A minibinder for mitochondrial ribosomal protein uS8m

The starting design was a three-helix minibinder of 65 residues, lying with its first two helices against the small ribosomal subunit protein uS8m from Dothideomycetes. All structures and outcomes here were predicted by a model rather than measured, and real binding may differ.

Target sequence: MSLVNLAHVCSHMQNASLARLGLTSVPLSKLHLSLSLLLQKQGFLSTVTLGGPTPPAKLLPPTHSDDAPSASSTTVQEAEHVTQQNRASRRLWLGMKYWDGEPVLRKMQLLSKPTKRIWLSSNELGEIVRGKDCKFVRGLRQVGECIFVSTDKGIMEARECVERKIGGQVLCRVW

Starting binder sequence: GGEEERREREFRRLLMILITLYEYLKLSPEEAPKMVFQIADILGISEEVAERAVKEFLKYVRENQ

Backbone model:
């Protein structure tokens, strides 16, 4: 897990929103894939697709809602072929969302830094979810505001951590 | 019914993600399934569909060894 790379992703996403981009990309990694899918689930992103160093003419979102037939056995063979040719250049392509001319994703702030990592228990995350400050982490106070946490069971949003009674290393705040 | 078509789309999506984890991110055939169950939960895809995708993925891995 690389907090330096996550810091770059946070800055990049804020810059993409400021520039009003419809589509942007981040490097492919386990952390970035999980976080991007969580951002989509929380409503911050419209699409999350795997692609090359240039935007694909037609995005292949992880949902495959409209173009799912291509995920069959043929797609598996094509994915294997692409992996052999240009695996190191693969990126996640992220669709940005806007409401009434304003970005849905406004800020993405790294909370744990490489030099100071913040660990919260499920009880402490419960205080955060209820709007109370805990261990240098401001409580959630805005509608749609999320904190993402790295746990032994994967990356989760703070409310899910409370529900499952699991804590972990806080990664970032998104609003 | 589009429910059967929805489940088939979800299955293909998870299989694509499994292949991505295995081929692009170099997760082992043991690690990739664990992560895809987490991803299925994120996407609102049933465990049944995820188990089907894992089964097909493991067949793919065997046939490409």
């Amino acid at each position: 897990m690389s907090l330096v790379n996550l810091a770059h992703v946070c800055s990049h996403m804020q810059n993409a929103s400021l520039a009003r981009l419809g589509l942007t990309s981040v490097p492919l990694s386990k952390l970035h894939l999980s976080l991007s899918l969580l951002l989509q689930k929380q409503g911050f992103l419209s699409t999350v697709t795997l692609g090359g160093p240039t935007p694909p003419a037609k995005l292949l979102p992880p949902t495959h809602s409209d173009d799912a037939p291509s995920a069959s056995s043929t797609t598996v063979q094509e994915a294997e072929h692409v992996t052999q040719q240009n695996r190191a250049s693969r990126r996640l392509w992220l669709g940005m969302k806007y409401w009434d001319g304003e970005p849905v994703l406004r800020k993405m702030q790294l909370l744990s830094k490489p030099t100071k990592r913040i660990w919260l228990s499920s009880n402490e995350l419960g205080e955060i979810v209820r709007g109370k400050d805990c261990k240098f982490v401001r409580g959630l106070r805005q509608v749609g505001e999320c904190i993402f946490v790295s746990t032994d069971k994967g990356i989760m949003e703070a409310r899910e951590c409370v529900e499952r009674k699991i804590g972990g290393q806080v990664l970032c705040r998104v609003w | 019914g589009g429910e059967e078509e929805r489940r088939e789309r979800e299955f293909r999506r998870l299989l694509m993600i499994l292949i991505t984890l295995y081929e692009y991110l170099k997760l082992s055939p043991e690690e990739a399934p664990k992560m895809v169950f987490q991803i299925a939960d994120i996407l609102g895809i049933s465990e049944e569909v995820a188990e089907r995708a894992v089964k097909e993925f493991l067949k793919y891995v065997r046939e490409n060894q």

On binder helix 1, Thr20 and Tyr24 rested on target Leu28 and Leu50, with the tyrosine also reaching Thr83 and Arg90. Binder Leu25 lay along the target from Leu28 to Lys30. From helix 2, Met35 met target Lys30, Ile39 and Ile42 covered the target helix around Leu37, and Gln38 hydrogen bonded to the backbone of target Lys153. Each step was made on the best design so far, called the parent, and all substitutions were in the binder.

1. Leu25 to Pro, with Tyr60 to Ala, ranked worse, and the starting design remained the parent. Leu25 had covered target Leu28, Ser29 and Lys30, whereas Tyr60 on helix 3 had only grazed the target. The variant could not be placed reliably. Proline may have distorted the end of helix 1, though losing the tyrosine could also have mattered.

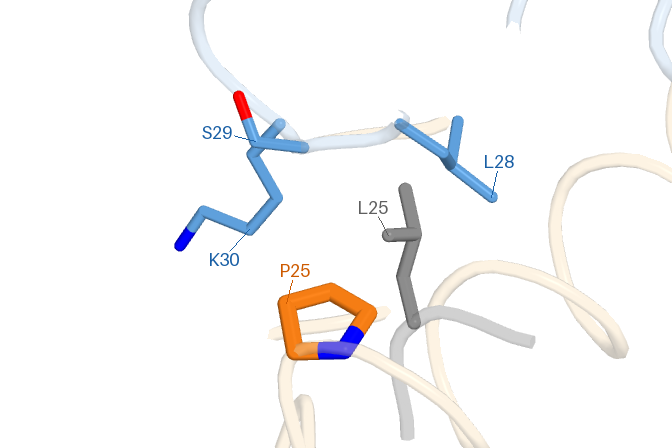
Leu25 to Pro beside target Leu28, Ser29 and Lys30, with the old side chain gray, the new one orange and target residues blue. Only one of the repeated predictions is pictured each time, with dashes for its possible hydrogen bonds; the discussion ignores those that don't recur across predictions.

2. Met35 to Tyr and Asp41 to Gln, both on helix 2, left predicted affinity about the same and were not kept. The tyrosine still lay against target Lys30 and added hydrogen bonds to its backbone and to target Ser34. The glutamine removed a negative charge near target Glu160. These favorable-looking changes did not explain the lack of gain.

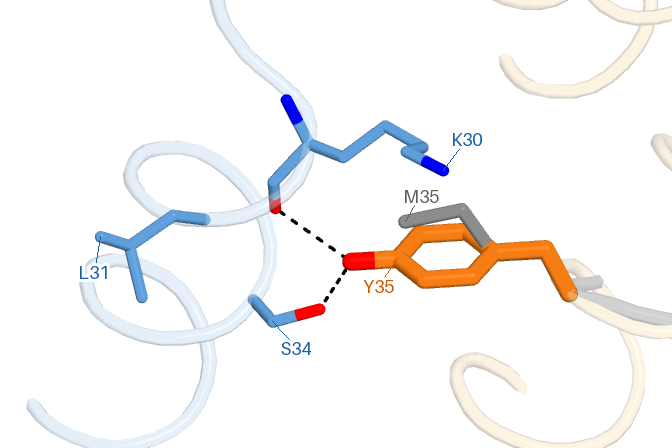
Met35 to Tyr, shown with target Lys30, Leu31 and Ser34.

3. With Arg12 to Val and Met35 to Glu, the modelled interaction got weaker, so the parent stood. Arg12 on helix 1 had touched target Ser72, and Met35 had leaned on target Lys30. Glutamate might in principle pair with that lysine, but no dependable complex emerged, and neither substitution could be blamed alone.

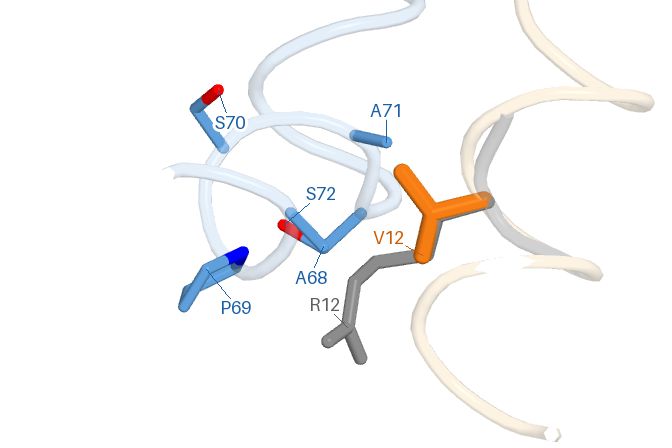
Arg12 to Val near the target stretch from Ala68 to Ser72.

4. Thr20 to Ala and Tyr24 to Asp increased predicted affinity, giving a new parent. Asp24 stayed against target Leu28 and Arg90 and formed a salt bridge with the arginine, while Ala20 only brushed the leucines that threonine had contacted. The binder shifted, bringing its Ile39 onto target Leu33. The charge pair was a plausible cause, although the smaller residue at 20 may also have helped helix 1 settle.

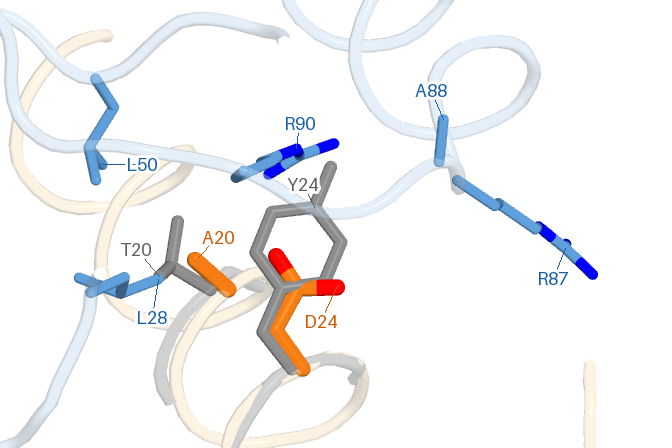
Tyr24 to Asp and Thr20 to Ala among target Leu28, Leu50, Arg87, Ala88 and Arg90.

5. Met16 to Leu, together with Leu21 to Ile, ranked worse and was dropped. Before and after, these helix 1 positions made only glancing contact, 16 with target Leu50 and 21 with target Leu33. The contacts offered no explanation, though the branched isoleucine may have suited the helix less well.

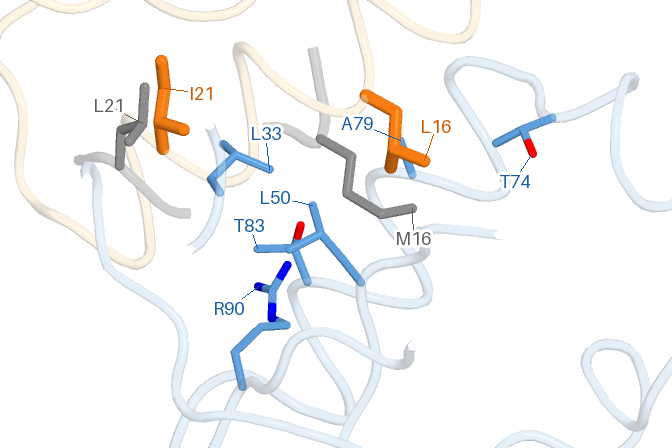
Met16 to Leu and Leu21 to Ile, with target residues including Leu33 and Leu50.

6. Gln38 to Asp and Glu56 to Arg decreased predicted affinity, and neither was retained. The binder moved, and Asp38 lost the glutamine's hydrogen bond to the backbone of target Lys153. Position 56 on helix 3 had no lasting target contact in either form. That made the shorter side chain at 38 the likelier cause, though it was not tested alone.

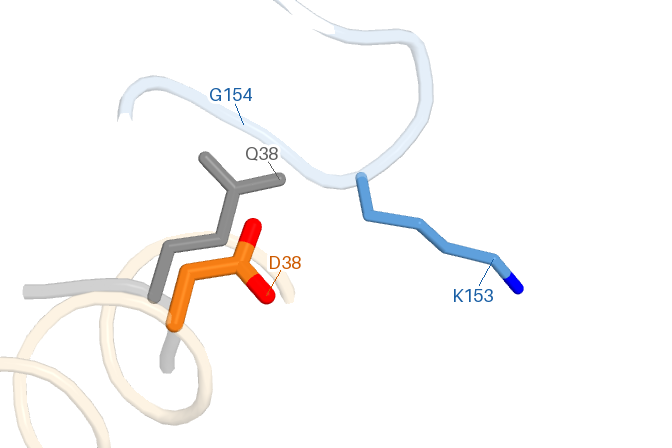
Gln38 to Asp beside target Lys153 and Gly154.

7. Leu21 to Arg made the modelled interaction far weaker and was discarded. The leucine had sat just within reach of target Leu33, and with arginine there was no trustworthy placement of the binder. Pushing a long, charged side chain toward a nonpolar patch, close to the positive target Lys30, was probably costly.

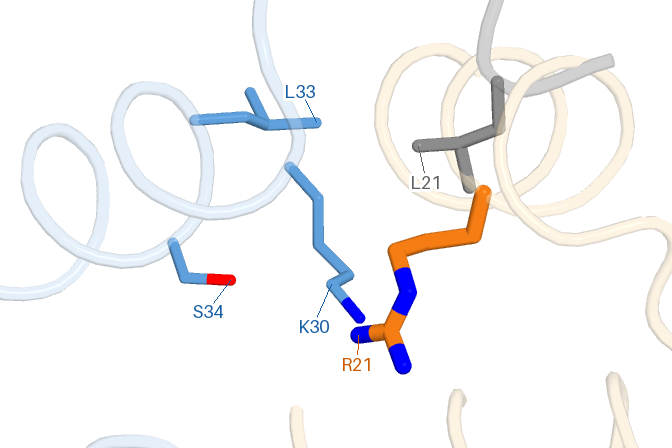
Leu21 to Arg, shown with target Lys30, Leu33 and Ser34.

8. Leu21 to Phe ranked better and was carried forward. The ring pressed against target Leu33, which leucine had scarcely reached. As the binder resettled, its Ile17, Ala20 and Ile39 gained contacts with target Leu33, Arg90 and Ser34, respectively, while its Asp24 left target Leu28 and its Leu25 left target Lys30. The larger nonpolar side chain seemed to fill this part of the interface better.

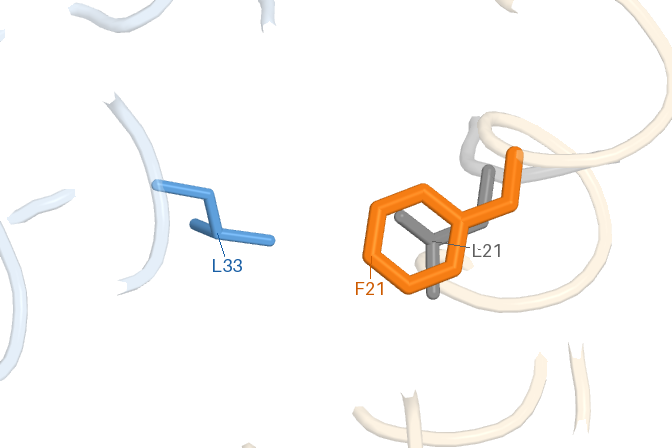
Leu21 to Phe next to target Leu33.

9. After Ala20 to Tyr, predicted affinity decreased sharply, and alanine stayed. Its methyl group had been tucked against target Arg90, whereas the tyrosine variant gave no convincing bound arrangement. Most likely there was too little room for a ring between helix 1 and this target loop.

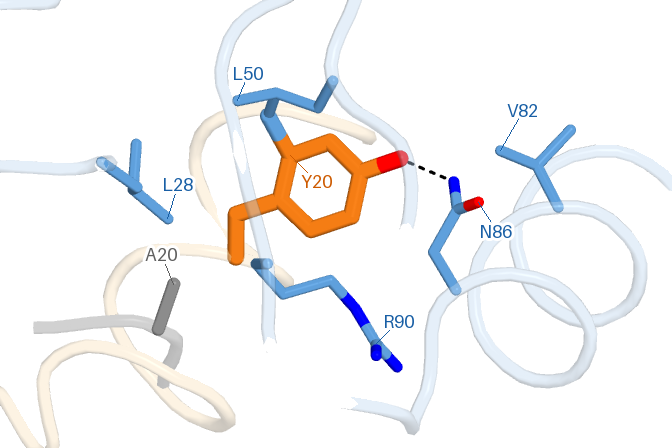
Ala20 to Tyr among target Leu28, Leu50, Val82, Asn86 and Arg90.

10. Met35 to Phe strengthened the modelled interaction and entered the parent. Like methionine, the ring lay on target Lys30, but the binder shifted so that its Glu23 met target Arg87 and its Asp24 met target Ala88. A flat ring may suit the lysine's hydrocarbon stem. Tyrosine had brought no gain in step 2, however, perhaps because of its hydroxyl, its partner substitution or the earlier parent.

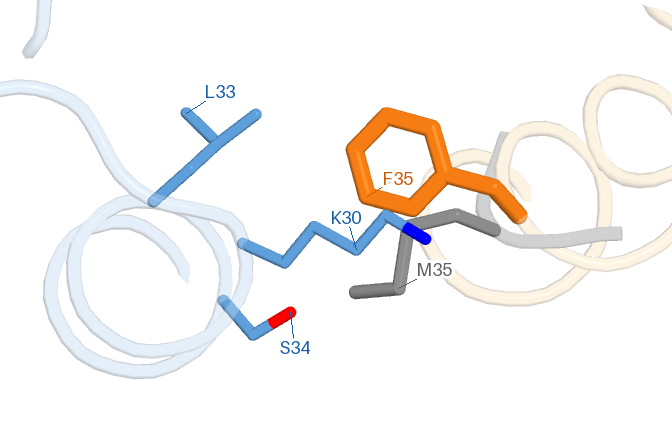
Met35 to Phe beside target Lys30, Leu33 and Ser34.

11. Glu10 to Gln and Met16 to Glu raised predicted affinity, and both were kept. Position 10 on helix 1 made no consistent target contact before or after. Met16 had by now come to rest on target Val82 and Thr83, whereas Glu16 lay against Leu50 on a target strand. This exchange did not clearly explain the gain, which could have come from either substitution.

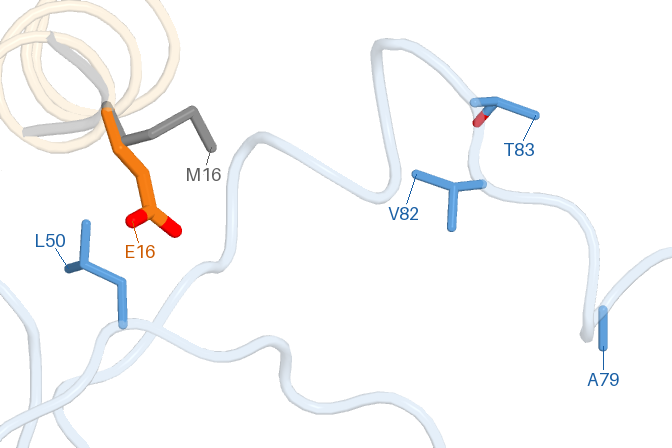
Met16 to Glu, with target Leu50, Ala79, Val82 and Thr83.

12. Glu16 to Asp ranked about level with the parent, which kept its glutamate. The shorter side chain preserved the charge but only skimmed target Leu50, suggesting that close packing between position 16 and that leucine contributed little.

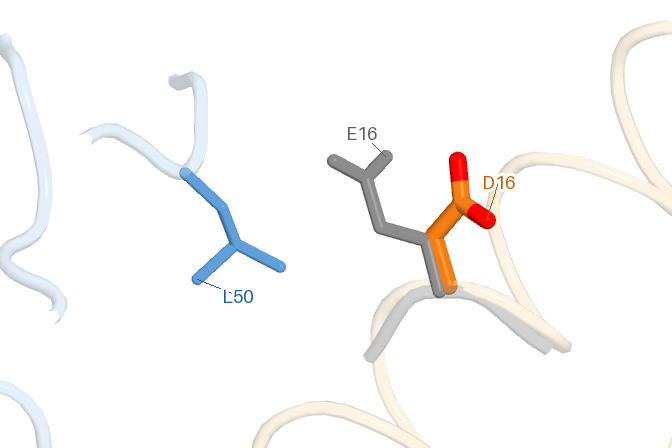
Glu16 to Asp near target Leu50.

13. Phe21 to Leu and Gln38 to Glu left the modelled interaction essentially unchanged and were not adopted. Leu21 gave up the ring's contacts with target Leu28, Ser29, Lys30 and Leu33, and Glu38 loosened from target Lys153 and Gly154. Binder Ile17 left target Leu33 and binder Glu31 lost its salt bridge to target Lys30, but binder Leu25 and Leu27 picked up target Ser29 and Lys30. Those gains may have compensated, so the advantage of phenylalanine appeared to depend on its surroundings.

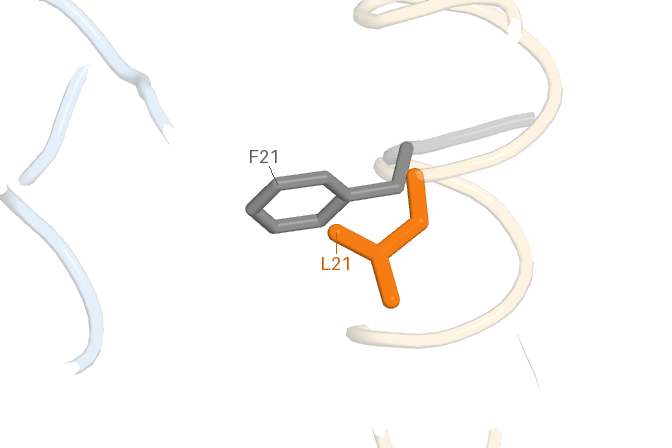
Phe21 to Leu, with no target residue near enough to be drawn.

14. Phe21 to Lys combined with Asp24 to Ile ranked far worse, leaving the parent in place. Phe21 had nestled against target Leu28 and Leu33, and Asp24 had held target Arg90 through a salt bridge and a hydrogen bond to its backbone. The variant's position on the target was uncertain. Putting a charge on a nonpolar patch and removing the arginine's partner could each have done harm.

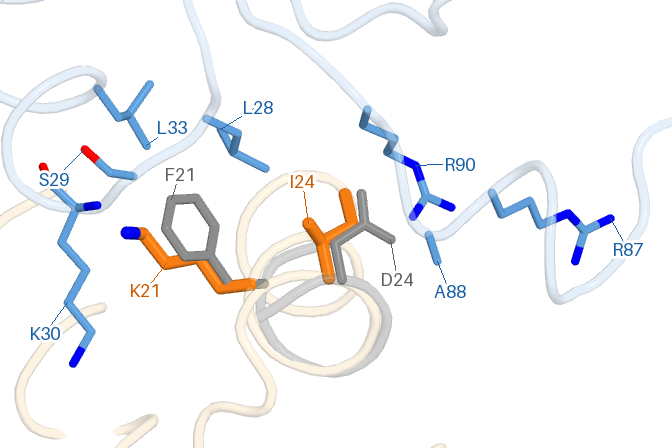
Asp24 to Ile and Phe21 to Lys, with target residues including Leu28, Lys30, Leu33 and Arg90.

15. Glu31 to Tyr lowered predicted affinity and was set aside. The glutamate on helix 2 had formed a salt bridge with target Lys30, while tyrosine found no stable partner on the target. Losing that charge pair was the simplest reading, although its loss had been tolerated amid the rearrangements of step 13.

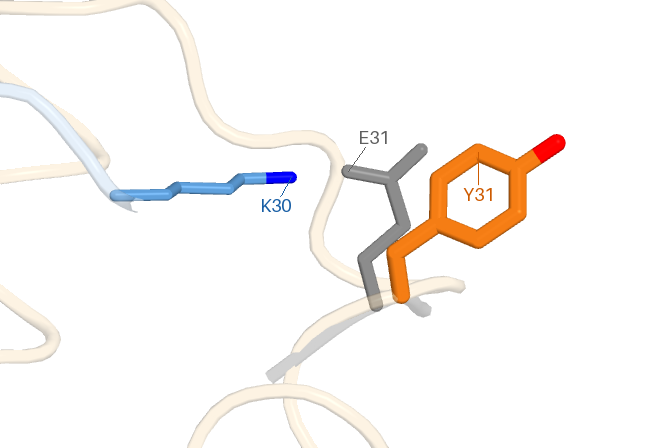
Glu31 to Tyr beside target Lys30.

16. With Ala20 to Lys, the modelled interaction got weaker, and the parent was retained. The lysine lay on target Leu50 instead of Arg90. Binder Glu16 lost target Leu50, binder Glu23 lost its salt bridge to target Arg90, and binder Asp24 came off target Ala88. As with tyrosine, bulk probably crowded the site, and a positive charge near the arginine may have added to the cost.

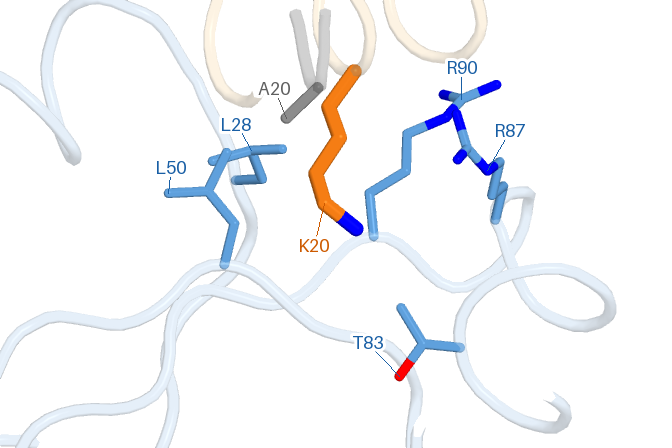
Ala20 to Lys among target Leu28, Leu50, Thr83, Arg87 and Arg90.

The best design was the one made in step 11, which ranked far better than the start and had a confidently predicted interface. It carried Glu10 to Gln, Met16 to Glu, Thr20 to Ala, Leu21 to Phe, Tyr24 to Asp and Met35 to Phe.

Final binder sequence: GGEEERRERQFRRLLEILIAFYEDLKLSPEEAPKFVFQIADILGISEEVAERAVKEFLKYVRENQ

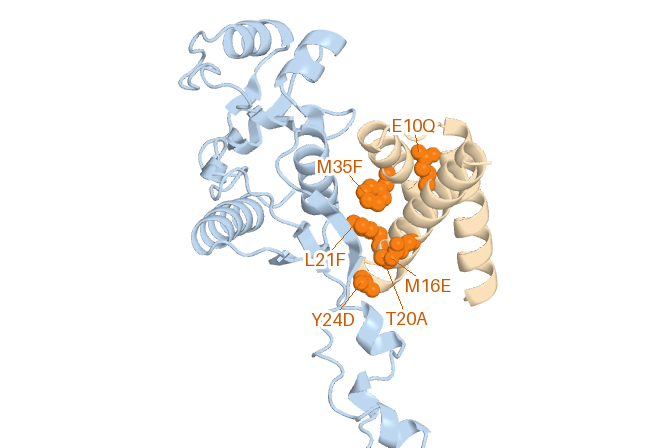
The whole final complex, with the target pale blue, the binder pale orange and side chains that differ from the start as orange spheres.

Overall, the predictions favored a nonpolar center bordered by acidic side chains. On binder helix 1, that meant Asp24 and Glu23 paired with target Arg90, a small residue at 20, and a large hydrophobic one at 21 facing target Leu33, preferably phenylalanine, though leucine matched it in one combination. On helix 2, they favored Phe35 and Glu31 around target Lys30, and Gln38 beside target Lys153. Binder Ile39, Ile42 and Leu43 covered the target helix around Leu37 but were never varied. The choices most clearly disfavored in the binder were bulk at 20, positive charge at 21 and tyrosine in place of the acid at 31. Proline at 25, glutamate at 35 and aspartate at 38 were also suspect, though each was seen only alongside another substitution.